# Design review of a minibinder against an OmpR/PhoB-type domain-containing protein

Target, from Actinomycetes: MSGSARPDELPAPSVVLCISDTPEERSRLAALFDGAGVLVMAADATGARAFLDHLRDTTPVDEDPPREVVRVGALRLDPHHHEATWHHRQLRLTPHELKVLCCLAAQPGRLRTYRQLHDHAWDQAYFTGPAAVQSVIKRLRAKLRQWDLPLRIDTARGLGFRLTRGNDLHLVPAR

Starting binder, 74 residues: PATVTVPVTVAGVPIDLDLPEPEPDGDPLYFRFTILQPDGDLDVRADLGVNLFRDEDGKVVVLTDAETRVYRRR

The site centred on the target strand from V15 to I19, which paired with the binder's third strand through backbone hydrogen bonds. Around it lay the target helices carrying R28 and L52, the loops at T58 to V61 and G109 to L111, and a patch around L159 and R162. All structures here, and every gain or loss, were computed rather than measured.

## The flanking helices and the L111 patch

The first mutant swapped D to T at position 16 and F to A at position 53, and was predicted to improve binding. Binder D16 had rested against target R49, and binder F53 against target L111 and L159; both replacements only grazed these residues. Binder R32, however, gained contacts with target P11, P13 and S14, which may have outweighed the losses. This became the working design.

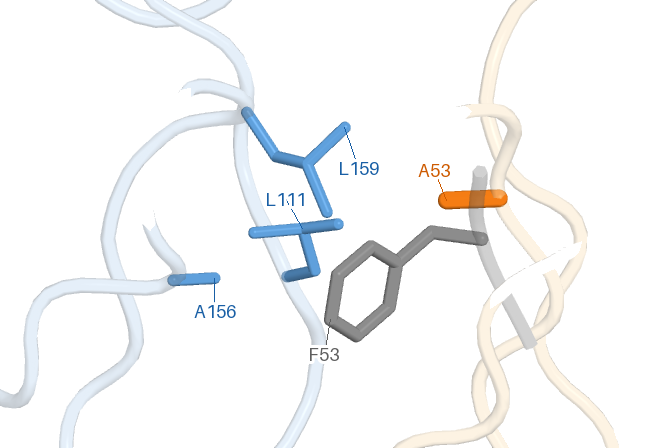
F to A at position 53, with the old side chain gray, the new one orange, and target L111, A156 and L159 blue. Dashes in these pictures mark polar contacts in a single prediction; some don't hold up in repeat predictions, and the text doesn't count them.

Swapping F to L at position 33 and R to Q at position 73 was predicted to impair binding. Binder F33 had lain against target V15, and binder R73 against the like-charged target R28. Neither replacement held a contact, and the binder shifted. Any relief of repulsion apparently failed to repay the lost packing, so the working design stood.

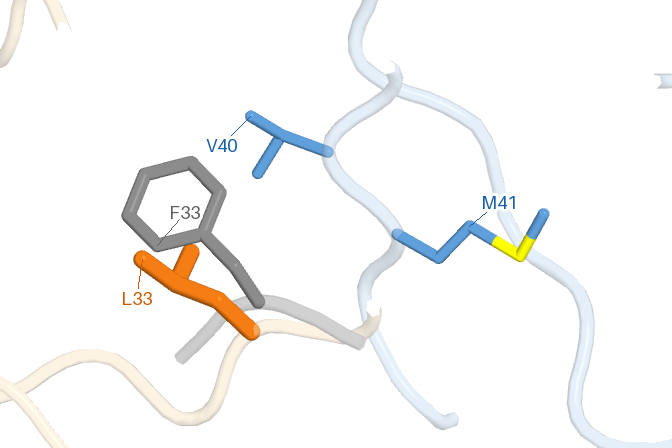
F to L at position 33, overlaid in the mutant's pose with target V40 and M41.

N to M at position 51, with Y to W at position 71, was predicted to be severely damaging and was dropped. Binder N51 had hydrogen-bonded to the backbone of target G109 and L111, while binder Y71 met target L32 and V172. The mutant could not be placed reliably. Methionine lacks the amide for those bonds, though the bulkier tryptophan could also have been responsible.

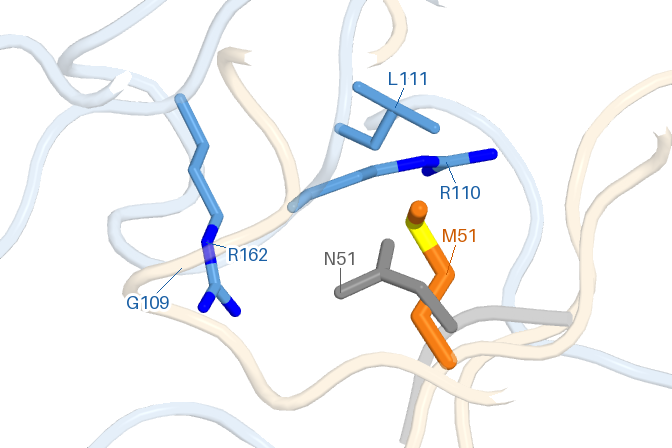
N to M at position 51, overlaid on the earlier pose with target G109, R110, L111 and R162.

## The paired strands and their surroundings

A mutant with Y to Q at position 30 and Q to W at position 37 was far inferior by the score and was set aside. Binder Y30 had nestled among target V61, G109 and R110, and binder Q37 touched target I19. No dependable complex emerged, perhaps because the aromatic ring bridging two target loops was gone, or because tryptophan crowded the strand pairing.

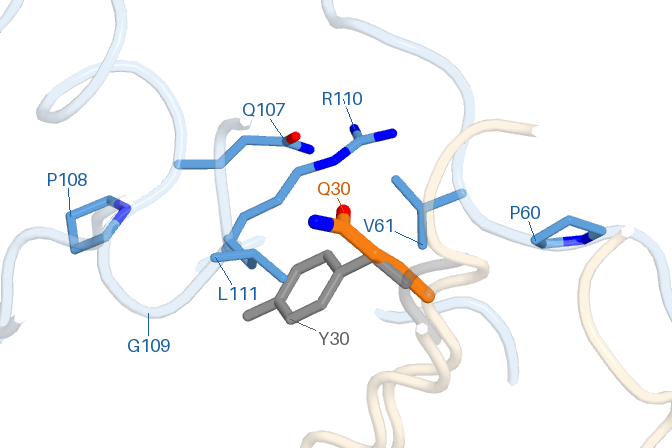
Y to Q at position 30, overlaid on the earlier pose with target P60, V61 and Q107 to L111.

T to I at position 34 and T to S at position 68 were together predicted to impair binding and were not kept. Binder T34 had made backbone bonds to target V15 and L17 and touched target P13 and V16. In a different pose, isoleucine held only target L17, and binder position 68 lost target L169. Isoleucine may have been too large for the original fit.

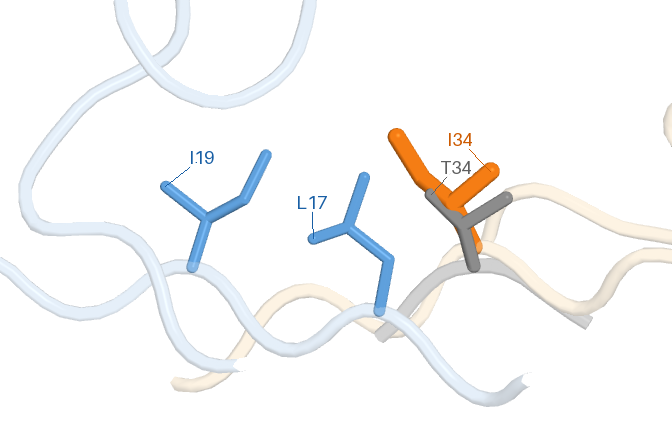
T to I at position 34, overlaid in the mutant's pose with target L17 and I19.

Combining P to N at position 28 with Q to I at position 37 was predicted to be highly damaging, leaving the working design unchanged. The binder sat differently: its position 28 lost target L111 and T113, and its position 37 moved from target I19 to L55. Proline's rigid, nonpolar ring may have helped seat the binder loop.

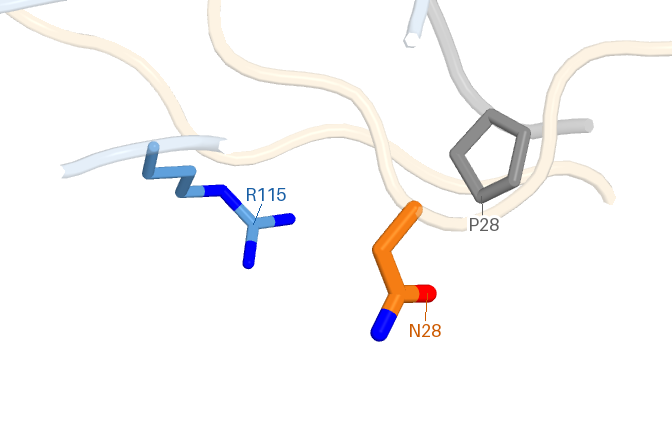
P to N at position 28, overlaid in the mutant's pose with target R115.

The swaps I to T at position 15 and V to K at position 61 were predicted to impair binding greatly and were discarded. Binder I15 had leaned on target L52, and binder V61 had brushed target L159. The mutant's placement was uncertain. A polar or charged group beside either leucine could have been costly.

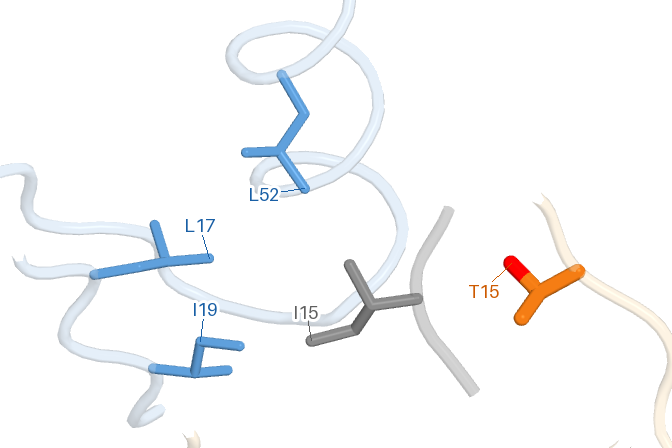
I to T at position 15, overlaid on the earlier pose with target L17, I19 and L52.

P to V at position 28, paired with R to K at position 32, was much inferior by the score and went no further. Binder P28 had contacted target L111 and T113, while binder R32 lay along target P11, P13 and V61. No credible pose remained. Lysine preserved the charge, suggesting that arginine's shape, the proline ring or both mattered.

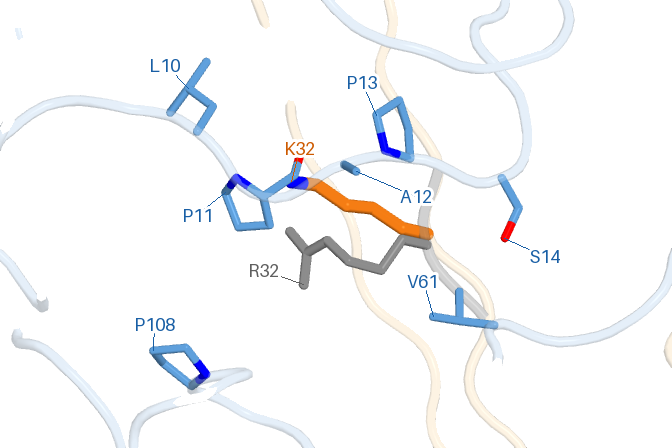
R to K at position 32, overlaid on the earlier pose with target L10 to S14, V61 and P108.

Swapping I to A at position 15 and R to K at position 72 was predicted to be advantageous. Binder position 15 traded target L52 for R49, while position 72 still only skimmed target V172 and A174. New hydrogen bonds joined binder T16 to target D53 and binder D27 to target Q116. The small alanine may have let its strand settle against the helix. Both swaps entered the working design.

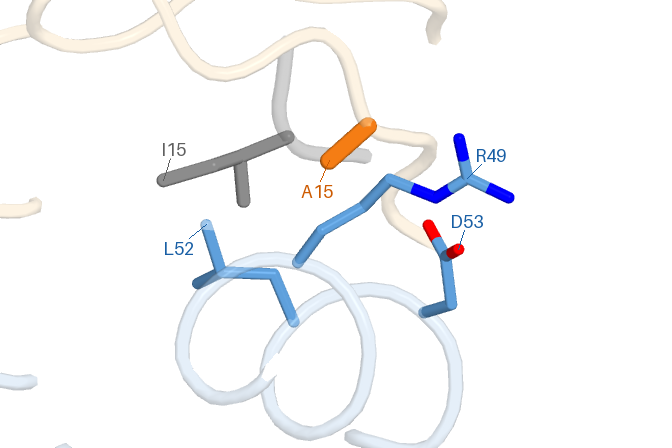
I to A at position 15, overlaid in the mutant's pose with target R49, L52 and D53.

T to V at position 34, with L to N at position 42, was superior by the score, and both were carried forward. Valine kept the backbone bonds to target V15 and L17 and extended the packing from target V16 to P13 and F33. Shaped like threonine but nonpolar, it plausibly suited this hydrophobic patch without isoleucine's extra bulk. Binder position 42 had no stable target contact either way, although its contribution was not isolated.

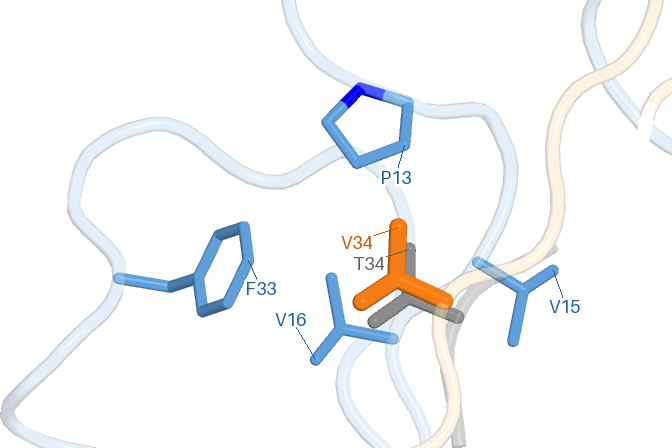
T to V at position 34, with target P13, V15, V16 and F33.

## The target loops and R28

N to W at position 51 and T to S at position 64 were predicted to be strongly damaging and were rejected. Binder N51 had bonded to target G109 and L111, and the backbone of binder T64 to target R162. The mutant found no reliable position. Since serine could retain a backbone bond, replacing the amide with a large ring seemed the likelier cause.

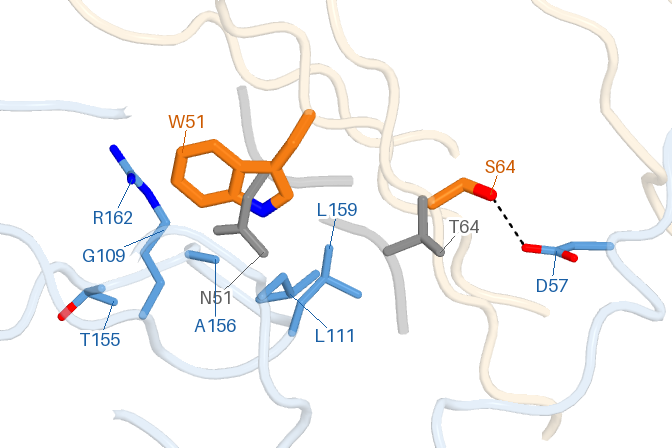
N to W at position 51 and T to S at position 64, with target residues including G109, L111, L159 and R162.

A mutant carrying V to W at position 13 and F to Y at position 31 was predicted to impair binding sharply and was not retained. Binder V13 had fitted against target A45 and R49, and binder F31 against target T58 to P60. In the altered pose, tryptophan just reached target M41 and tyrosine had no lasting partner. Either site may have lacked room.

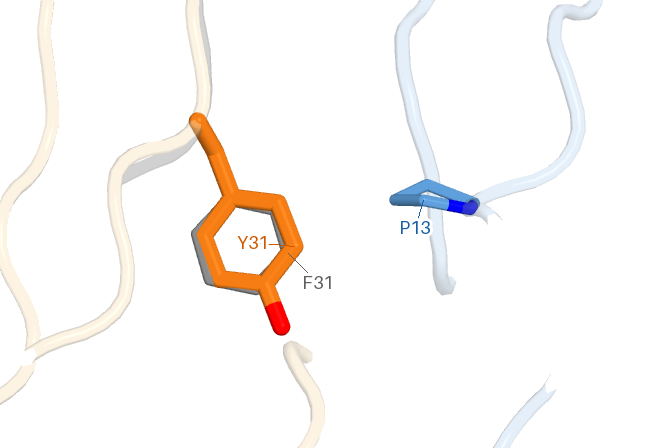
F to Y at position 31, overlaid in the mutant's pose with target P13.

R to Y at position 32, alongside N to Y at position 51, was far inferior by the score, so the working design stayed. Binder R32 had hydrogen-bonded to the backbone of target P11, as binder N51 had to target G109 and L111. No trustworthy arrangement was found, possibly because stiff aromatic rings could not reproduce those bonds.

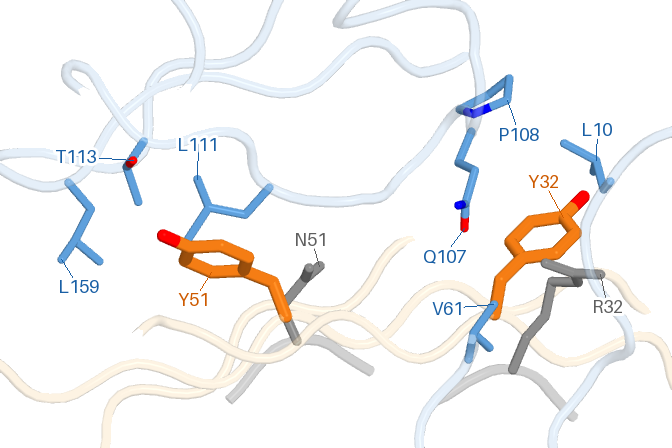
R to Y at position 32 and N to Y at position 51, overlaid on the earlier pose with target residues including L10, V61, P108 and L111.

Swapping F to I at position 33 and D to R at position 43 was predicted to be very damaging, and neither was kept. The binder relocated, its position 33 exchanging target V15, L52 and T58 for faint contact with V38 and L39. Binder D43's salt bridge to target R28 vanished; arginine there would probably have repelled that partner.

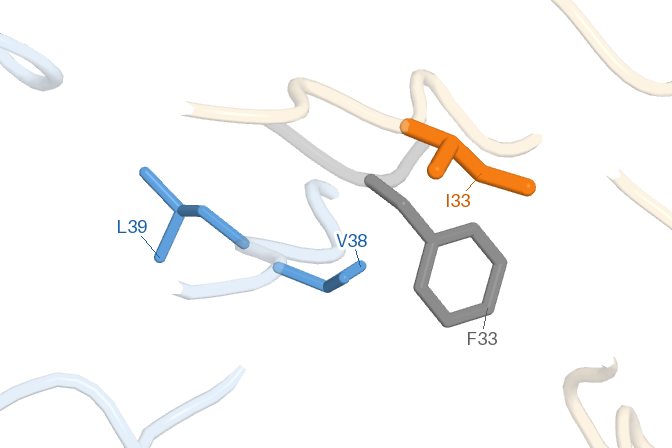
F to I at position 33, overlaid in the mutant's pose with target V38 and L39.

F to L at position 31, with D to E at position 43, was predicted to impair binding severely and was dropped. The pose changed, with binder position 31 losing target T58 to P60 and position 43 losing target R28 and L29. Hydrophobicity and charge were conserved, which pointed to ring shape or side-chain length.

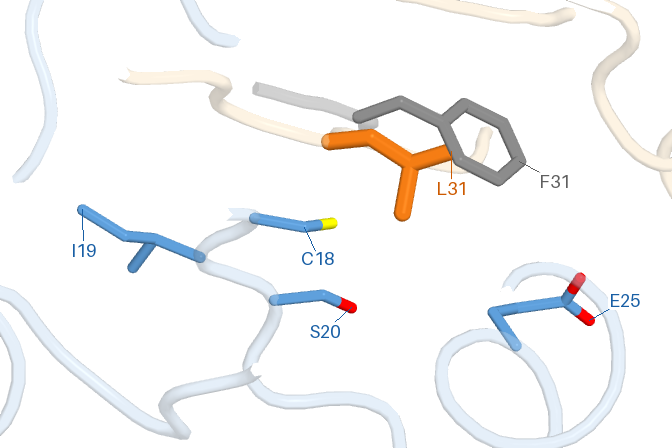
F to L at position 31, overlaid in the mutant's pose with target C18, I19, S20 and E25.

Y to E at position 30 and D to Q at position 43 gave a mutant greatly inferior by the score, which was not adopted. Binder Y30 had linked target V61 with P108 to R110, and binder D43 had paired with target R28. Losing the ring, the salt bridge or both could explain why no convincing complex formed.

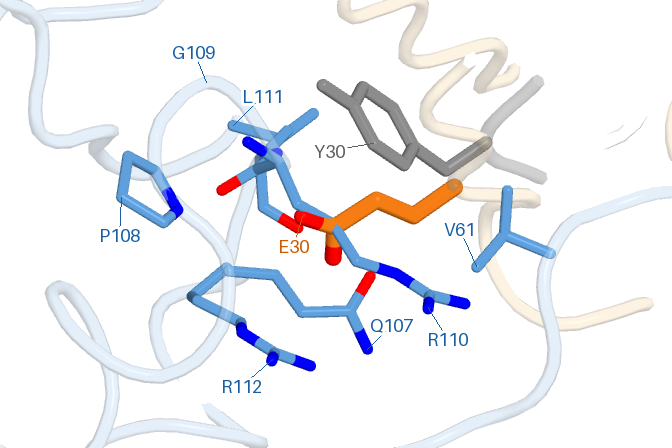
Y to E at position 30, overlaid on the earlier pose with target V61 and Q107 to R112.

## The interface as a whole

The best design, far superior to the start by the score: PATVTVPVTVAGVPATLDLPEPEPDGDPLYFRFVILQPDGDNDVRADLGVNLARDEDGKVVVLTDAETRVYKRR

It carried the new residues A15, T16, V34, N42, A53 and K72, and its interface was confidently predicted.

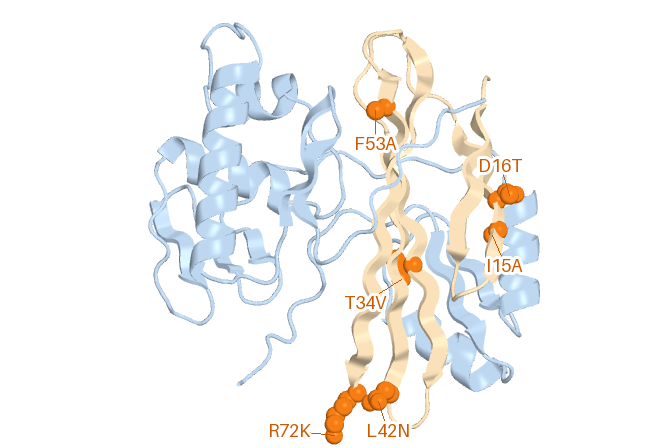
The final complex, with the target pale blue, the binder pale orange and side chains that differ from the start as orange spheres.

The predictions favored backbone pairing of binder positions 32 to 36 with target S14 to I19, with a compact nonpolar side chain at binder position 34. Around that core they favored the binder's aromatic Y30, F31 and F33, its rigid P28, hydrogen bonds from its R32 and N51 to target loops, and its short acidic D43 opposite target R28. Small side chains sufficed at binder positions 15, 16 and 53.

They argued against trading those aromatic rings for aliphatic or polar groups, adding bulk at binder position 51, and altering the charge or reach of binder D43. Because every mutant carried two swaps, each single-position preference remained an inference.